Designing an antibody Fv against a DUF2283 domain-containing protein

A glutamate on a loop between two strands was the most distinctive residue of this site on the DUF2283 domain-containing protein, a charge set beside leucines and aromatic rings. All structures and binding outcomes here were computed, and none was measured in an experiment.

Target: MNESIEVTYYIKTLEGLFLTNIPKEPSDATYHASRPREYNGLENVNVDWEKHLVVVIETITHKKYKTVSPSELEVIESD

Starting design: VH: EVQLVESGGGLVQPGGSLRLSCAASGFTFSSYSMVWVRQAPGKGLEWVAFIFSNPSLTYYADTMKGRFTISRDNSKNTLYLQMNSLRAEDTAVYYCTRLMSAKNPEEVWGQGTLVTVSS VL: DIQMTQSPSSLSASVGDRVTITCSASSSVVLVYWYQQKPGKSPKPWIYRASNLESGVPSRFSGSGSGTDFTLTISSLQPEDFATYYCQHRWMMPWTFGQGTKVEIK

Predicted complex (target, then binder):
């Protein structure tokens, strides 16, 4: 498994504010101009979805492995 | 017909104050977020301030912070920009804008009002 | 603050040319908007959310990009397209504009 994909979300109003909480009902929603919140899922987020955008964040992690001798690594000299 | 009409621009001395108005018509003003954008003569566009449909939520560009206040009176369908401690670099045409909403995706701009700050 | 840098600042082109204007953000943005402005007029919304044409914008215009690099392309320049074009991000406030790109007759 050299590659993984994780999906998270930002939620913005159509006007451009970031949703910052997980509201239990639309009147509980809180917003900020510059403090995005990264959501792992949308099912518990209770907003008026017609007034919001969902920004999908796909994080792709690719791992590469190699073996080196310690002498091949750069060393900071103190003298 | 949706219209935004700015007014209140004019000549003012450095350190002075001026209040701009933006009269809105043809839509439900209280449902929309509003923005002021300015343009110095022969220069580019600069975002000034934002006010949410809930008027307690406002944001400003750093250079205007503490000097300018965006506000709205939903009963008069009017957006305001109070400008204090004016400087020569505040000379610009000031545009009022209505951001899109779920019910109406069209962004609307006014014609602008000229503010000149000069001795 | 996220800065938007447009390139070029101006260009001269002939009717029928393909024109490409770029807008680069100092950090990742998702939401980029384009405006057209003619002398003595208010800016007109032109492209929203990077790639969506506003109503009435001719199909010769297109927008693309993601992350930090965004483009506005005119596939075959027409006389009415000579104007100044601005990009704006709408990610974190403040929503800064690029410095503009003036498209002139050659």
């Amino acid at each position: 498994m050299n590659e993984s994909i994780e999906v998270t979300y930002y939620i913005k109003t159509l006007e451009g504010l970031f949703l910052t909480n997980i509201p239990k009902e639309p009147s509980d929603a809180t917003y900020h101009a510059s403090r995005p919140r990264e959501y792992n899922g949308l099912e518990n987020v209770n907003v008026d979805w017609e007034k919001h955008l969902v920004v999908v964040i796909e994080t792709i992690t690719h791992k590469k492995y190699k073996t080196v001798s310690p002498s091949e690594l750069e060393v900071i000299e103190s003298d | 017909e949706v219209q935004l009409v700015e007014s209140g621009g004019g000549l003012v001395q450095p350190g002075g104050s001026l209040r701009l108005s933006c009269a809105a018509s043809g839509f439900t003003f209280s449902s929309y977020s509003m923005v002021w954008v300015r343009q110095a003569p022969g220069k580019g566009l600069e975002w000034v301030a934002f006010i949410f449909s809930n008027p307690s939520l406002t944001y400003y560009a750093d250079t205007m912070k503490g000097r300018f206040t965006i506000s709205r009176d939903n009963s008069k369908n009017t957006l305001y920009l109070q400008m204090n401690s004016l400087r020569a670099e505040d000379t610009a045409v000031y545009y009022c804008t209505r951001l899109m909403s779920a019910k109406n995706p069209e962004e609307v701009w006014g014609q602008g009002t000229l503010v000149t700050v000069s001795s | 603050d996220i800065q938007m840098t447009q390139s070029p600042s101006s260009l001269s082109a002939s009717v029928g040319d393909r024109v490409t204007i770029t807008c680069s953000a100092s950090s990742s943005v998702v939401l980029v908007y384009w405006y057209q402005q003619k002398p003595g007029k208010s800016p007109k919304p032109w492209i929203y959310r990077a790639s969506n044409l506003e109503s009435g914008v001719p199909s010769r215009f297109s927008g693309s990009g993601s992350g930090t690099d965004f483009t506005l392309t005119i596939s075959s320049l027409q006389p009415e397209d000579f104007a100044t074009y601005y990009c704006q991000h709408r990610w974190m406030m403040p929503w800064t504009f690029g410095q503009g790109t003036k498209v002139e007759i050659k």

Numbering runs sequentially along each chain. Binder residues are labelled heavy or light, and unlabelled residues belong to the target. At the start, that glutamate, E15, lay against heavy S33, heavy L99 and light W95. Heavy F50 and heavy F52 covered L17, while light W91 rested on Y10, K12, F18 and V55. Each variant was made from the best design so far, called the parent.

Relative to the parent, heavy S33K, heavy L57I, light M92F and light W95H were predicted to strongly disfavor complex formation. Heavy S33 had contacted E15, light M92 had lain across F18, S34 and P36, and light W95 had covered E15 and G16. The variant could not be placed reliably, so its contacts were unknown. Offering E15 a positive charge was not enough in this combination.

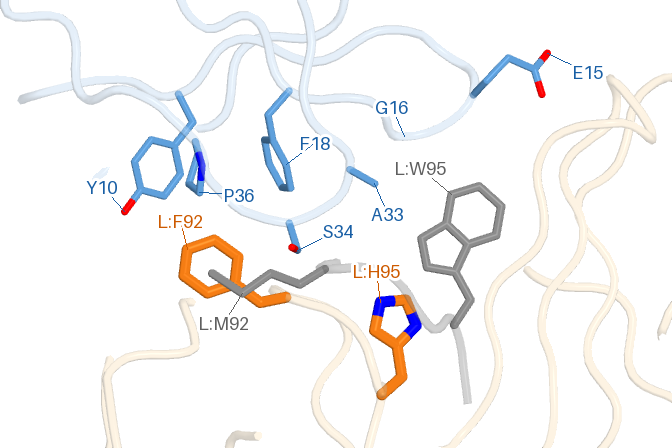
Light M92F and light W95H near target E15, G16, F18, S34 and P36, with old side chains gray, new ones orange and target residues blue. In every panel, a dashed line is a polar contact in that particular model; the text follows the consensus of the predictions, so the two can differ.

With heavy N54D and heavy T58K, affinity was expected to rise, and this variant became the parent. Neither CDR-H2 position touched the target steadily before or after, so contacts did not explain the gain. An effect on loop shape or overall electrostatics was possible.

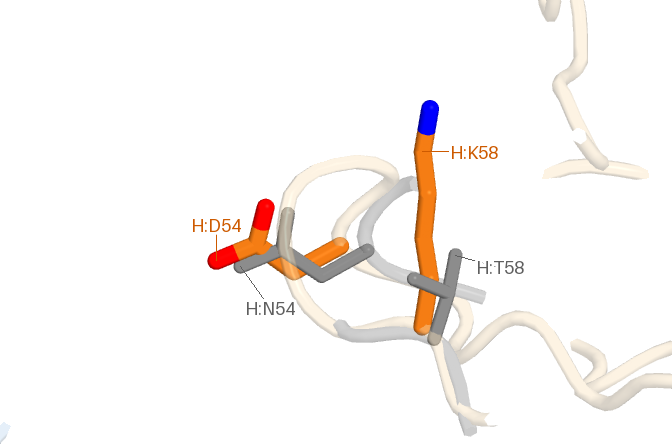
Heavy N54D and heavy T58K, with no target residue close enough to draw.

The variant with heavy L99S, light V30E, light L31D and light R49H gave a large predicted affinity loss and no dependable pose. Heavy L99 had rested on E15, light L31 on K12 and L53, and light R49 on L53, while light V30 grazed V55. Putting carboxylates beside the hydrophobic L53 and V55 may have cost more than nearby K12 could repay.

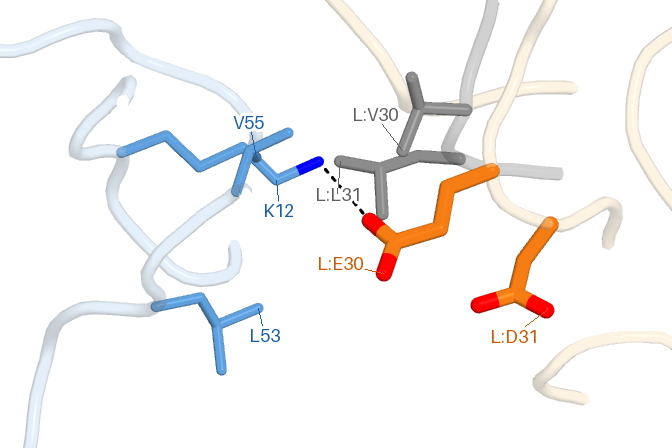
Light V30E and light L31D beside target K12, L53 and V55.

Heavy S53D with light M93I seemed, in the model, to make complex formation much less favorable. Heavy S53 had no steady partner, whereas light M93 had hydrogen-bonded through its backbone to A33 and S34. No trustworthy complex emerged to show what went differently.

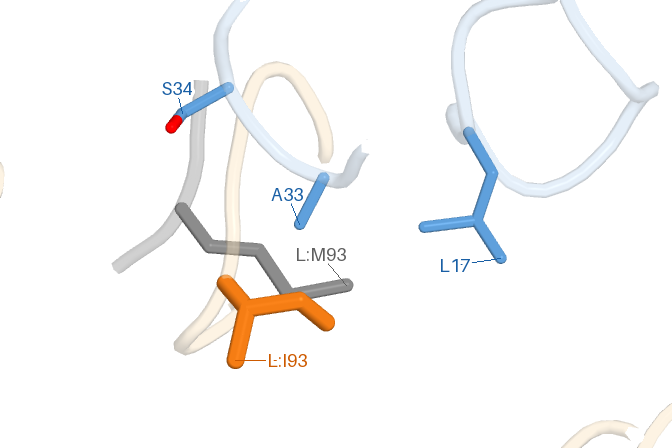
Light M93I with target L17, A33 and S34.

When the binder carried heavy M100K and light M93I, its predicted affinity rose, and both changes were kept. Heavy K100 only brushed L14 and E15, as the methionine had. Light I93 still touched A33 and bonded to S34 but lost the backbone bond to A33, and light W95 lost contact with E15. Since light M93I also appeared in the preceding variant, its companion probably made the difference. Added positive charge may have suited the surroundings of E15 better than added negative charge.

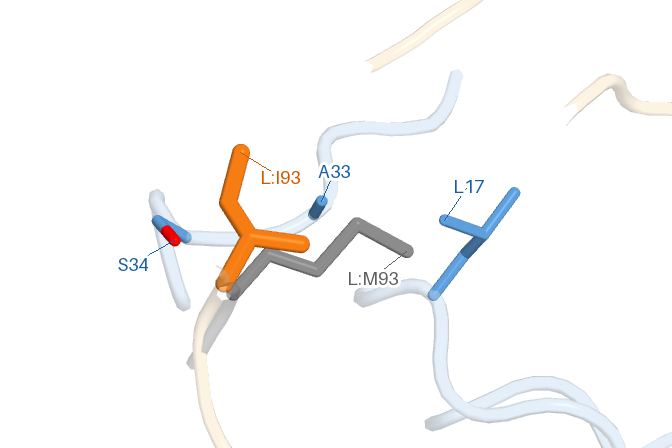
Light M93I beside target L17, A33 and S34.

Combining heavy L57I, heavy L99P, light L31F and light I93S brought a predicted affinity gain, and all were carried forward. Light S93 restored the backbone bond to A33, perhaps because an unbranched side chain let the backbones approach. Heavy P99 stayed against E15, heavy I57 skimmed L17, and light F31 gave up the leucine's contact with K12. Heavy Y59 and light W95 both gained packing against L17. Better burial of that leucine could have helped, though no single change was isolated.

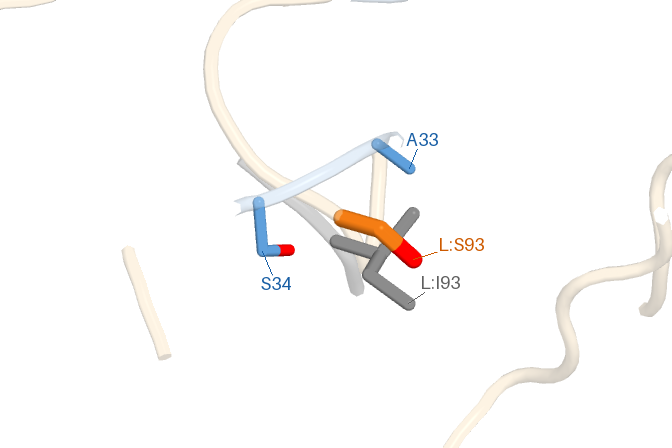
Light I93S with target A33 and S34.

Against this parent, heavy S33R and light V30Y were computed to disfavor binding sharply, leaving no reliable pose. Heavy S33 had both touched and hydrogen-bonded to E15, while light V30 scarcely reached V55. A serine hydroxyl can engage a carboxylate in very little space, and arginine may have been too long despite its charge.

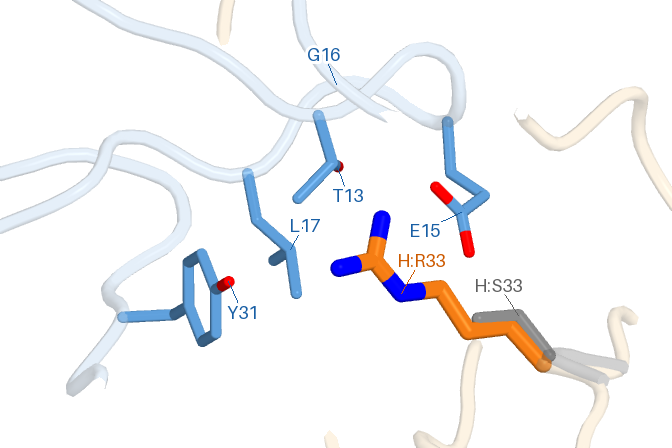
Heavy S33R laid onto the parent's pose, near target T13, E15, G16, L17 and Y31.

With heavy F52L and heavy S101T, affinity was expected to fall steeply. Heavy L52 still met L17 and Y31, but heavy T101 left E15 and only grazed L14 and E50. Heavy A102 gained packing and a backbone hydrogen bond with E50. Those additions apparently did not make up for losing the aromatic ring, the E15 contact, or both.

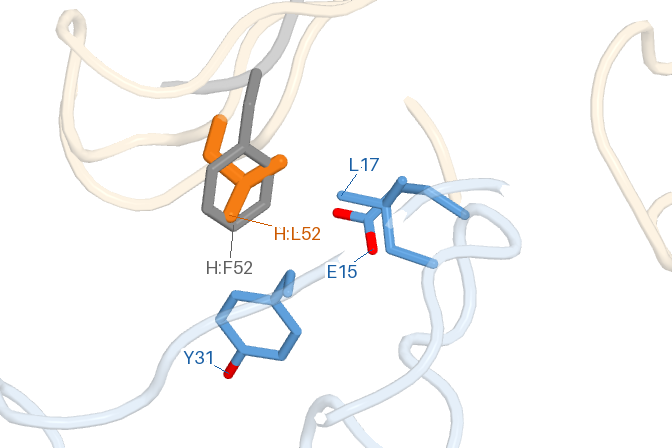
Heavy F52L with target E15, L17 and Y31.

The variant with heavy A102N and light R49I showed a predicted affinity loss. Heavy N102 settled against E50, which the alanine had hardly reached, and light I49 kept the contact with L53. Heavy K100 gained a backbone bond to E15 and light F31 met K12 and L53, but heavy S101 came away from E15. The contacts gave no clear explanation, although that last loss echoed the preceding variant.

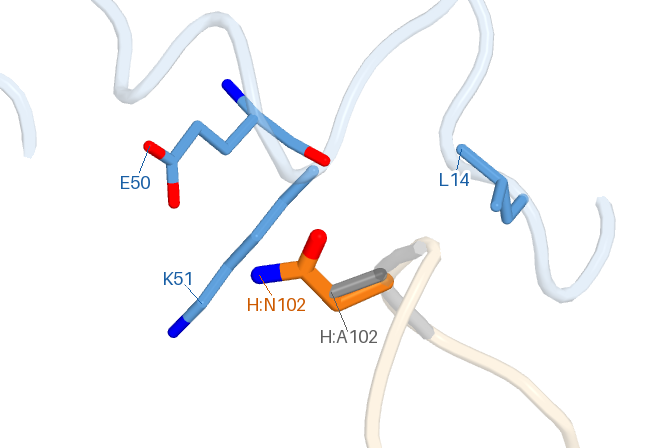
Heavy A102N near target L14, E50 and K51.

Relative to the parent, heavy S33Y and light R49N were predicted to weigh heavily against complex formation. The old side chains had engaged E15 and L53 respectively, and the new ones could not be located with confidence. Tyrosine may have crowded E15, while asparagine offered less aliphatic surface for L53.

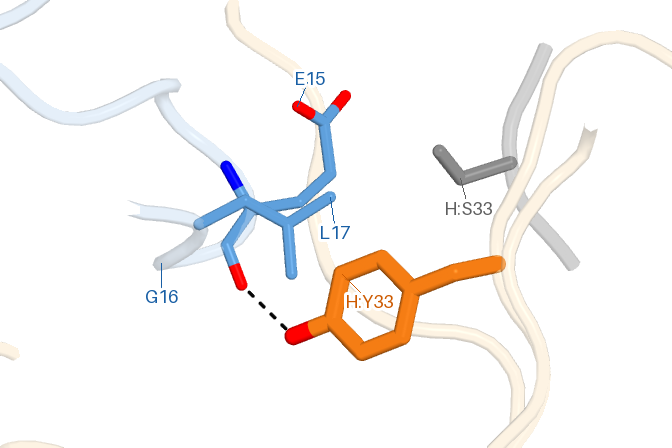
Heavy S33Y beside target E15, G16 and L17.

When the binder carried heavy P99V, heavy S101K, light R49K and light R90Q, its computed affinity dropped sharply and its placement became uncertain. Both heavy positions had touched E15, light R49 had met L53, and the backbone of light R90 had bonded to K12. Glutamine could in principle keep a backbone bond, so altered loop shape or crowding near E15 seemed plausible.

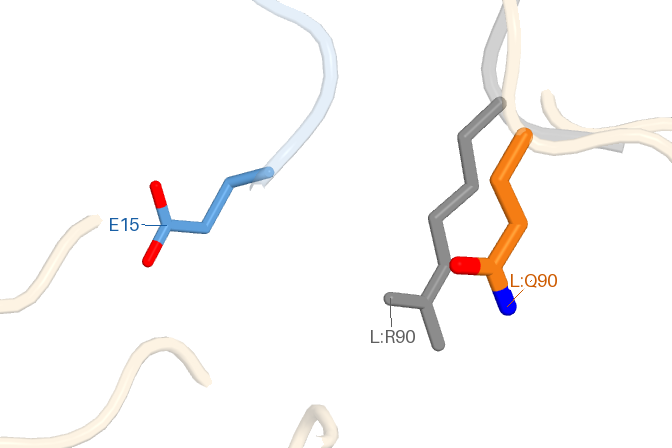
Light R90Q with target E15.

Heavy Y59F plus heavy P99E produced a large predicted loss, without a credible pose. Heavy Y59 had lain against L17, H32 and A33 and hydrogen-bonded to the A33 backbone, which phenylalanine's side chain cannot do. Heavy E99 also put an acid where proline had touched E15, so repulsion was another candidate.

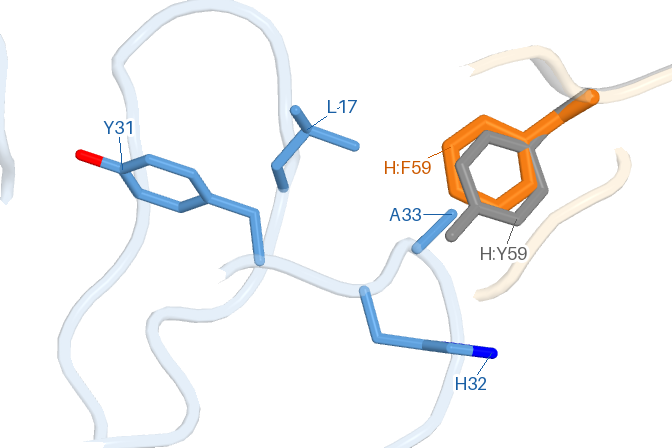
Heavy Y59F laid onto the parent's pose, with target L17, Y31, H32 and A33.

Heavy S101Y and light S93N appeared in the model to disfavor the complex greatly. The serines had sat against E15 and A33 respectively. No firm pose was found, but larger side chains may have been hard to accommodate at these close approaches.

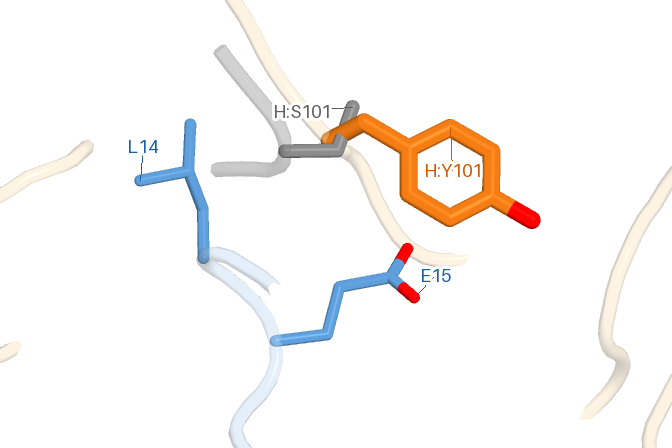
Heavy S101Y near target L14 and E15.

With heavy S101F and heavy K103R, affinity was expected to fall a long way. Heavy F101 touched E15 and also reached K51, while heavy R103 lost the lysine's faint contact with L14 and E50. Heavy P99 separated from E15 and light R49 from L53, suggesting that the ring may have made room for itself at the expense of other contacts.

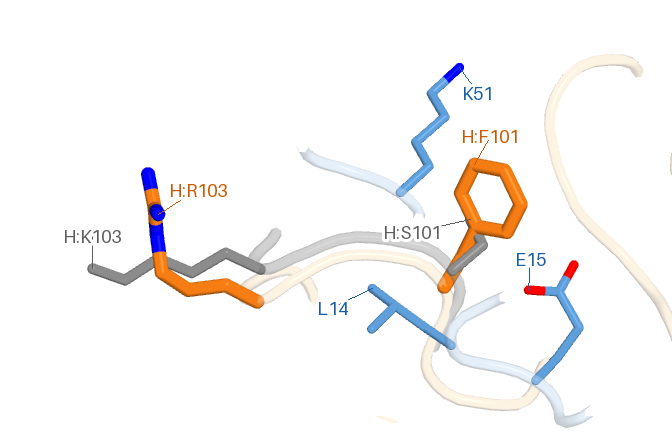
Heavy S101F and heavy K103R with target L14, E15 and K51.

The variant with heavy Y59W, heavy A102Q, light R90P and light S93G gave a large computed affinity loss and no settled pose. Heavy A102 had been peripheral, but the others had supplied hydrogen bonds to K12, A33 and S34. Tryptophan lacks the tyrosine hydroxyl, and proline and glycine could have reshaped CDR-L3.

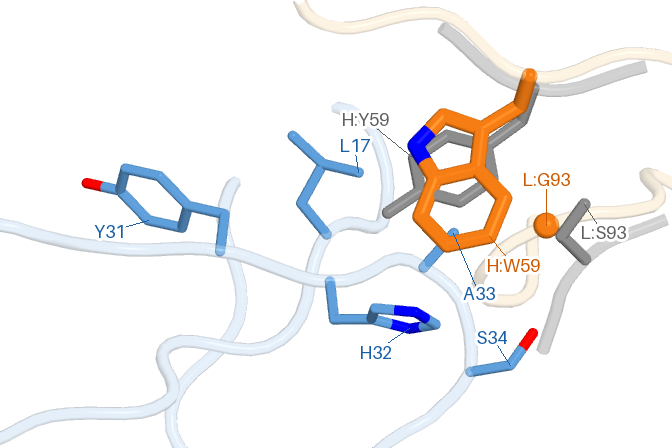
Heavy Y59W and light S93G laid onto the parent's pose, near target L17, H32, A33 and S34.

Compared with the parent, heavy S33T and heavy Y59I were predicted to make binding far less favorable, with the geometry unresolved. Threonine kept a hydroxyl but added a methyl group where serine had bonded to E15. Isoleucine removed both the ring that met L17 and H32 and the hydroxyl that bonded to A33. Either change could have been responsible.

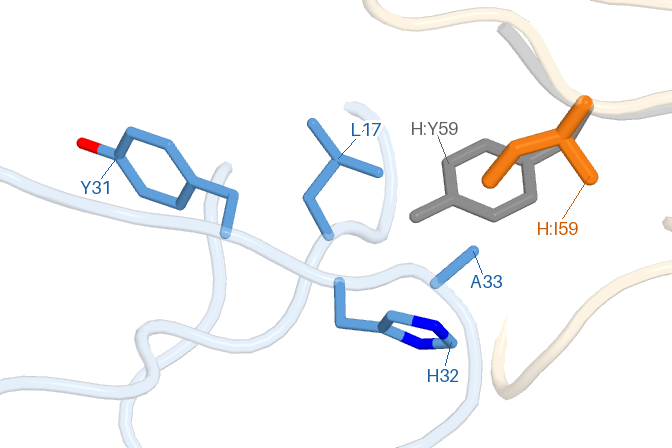
Heavy Y59I laid onto the parent's pose, with target L17, Y31, H32 and A33.

When the binder carried heavy S31D, heavy S101L, light E54V and light M92R, its modelled affinity fell steeply and no pose could be trusted. Heavy S31 and light E54 had lacked steady contacts. The likelier causes were a bulkier residue beside E15 or a charge where light M92 had met the nonpolar F18 and P36.

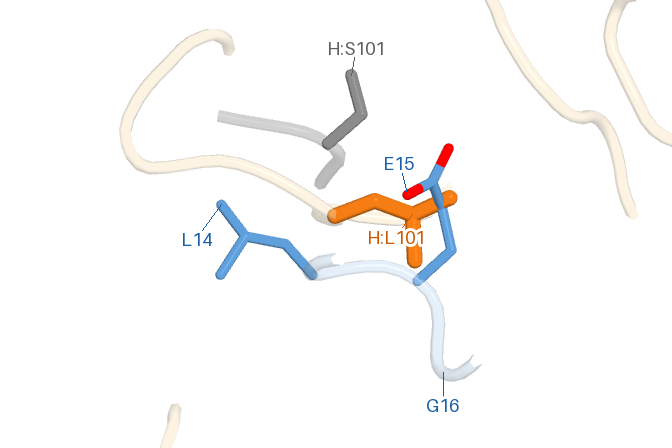
Heavy S101L laid onto the parent's pose, near target L14, E15 and G16.

Heavy Y59H, light R90Y, light S93A and light W95F together led to a large predicted loss, again without a reliable complex. Light R90 and light S93 had provided backbone bonds, while heavy Y59 and light W95 had both covered L17 and A33. Smaller rings may have left that patch poorly buried.

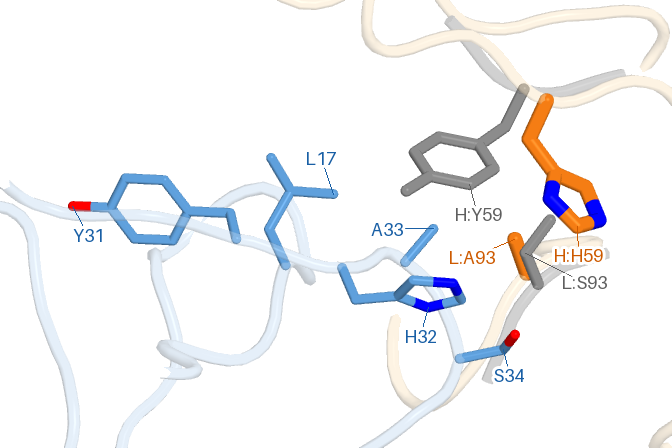
Heavy Y59H and light S93A with target L17, Y31, H32, A33 and S34.

The best design overall carried N54D, L57I, T58K, L99P and M100K on the heavy chain, and L31F and M93S on the light chain. Its predicted binding was far better than that of the start, and its interface was modelled with confidence.

Final design: VH: EVQLVESGGGLVQPGGSLRLSCAASGFTFSSYSMVWVRQAPGKGLEWVAFIFSDPSIKYYADTMKGRFTISRDNSKNTLYLQMNSLRAEDTAVYYCTRPKSAKNPEEVWGQGTLVTVSS VL: DIQMTQSPSSLSASVGDRVTITCSASSSVVFVYWYQQKPGKSPKPWIYRASNLESGVPSRFSGSGSGTDFTLTISSLQPEDFATYYCQHRWMSPWTFGQGTKVEIK

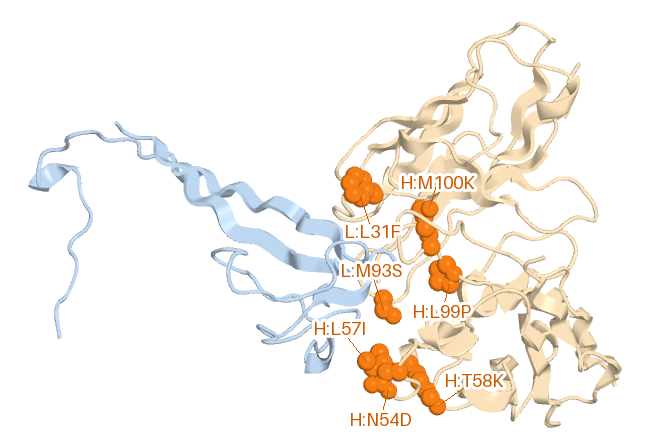
The final complex, with the target pale blue, the binder pale orange and side chains that differ from the start as orange spheres.

For this target, the predictions favored compact residues around E15: heavy S33 for a hydrogen bond, with heavy P99 and heavy S101 alongside. Around L17 they favored aromatics at heavy F50, heavy F52, light W95 and heavy Y59, whose hydroxyl also reached the A33 backbone. Light W91 and light M92 supplied hydrophobic cover for F18 and its neighbors, and light R49 lay against L53. The CDR-L3 backbone bonded to K12 and, at the small light S93, to A33 and S34. Heavy F50 and light W91 were never varied, so their importance was inferred from contacts alone.

The predictions argued against bulk at heavy 33 or heavy 101, even with a complementary charge, and against replacing heavy Y59, shrinking the rings over L17, or adding charges beside hydrophobic patches. Because changes always came in groups, these were patterns across variants, with no single change proven responsible. The favored variants mostly altered the rim of the interface while keeping the serines at E15 and the aromatic core.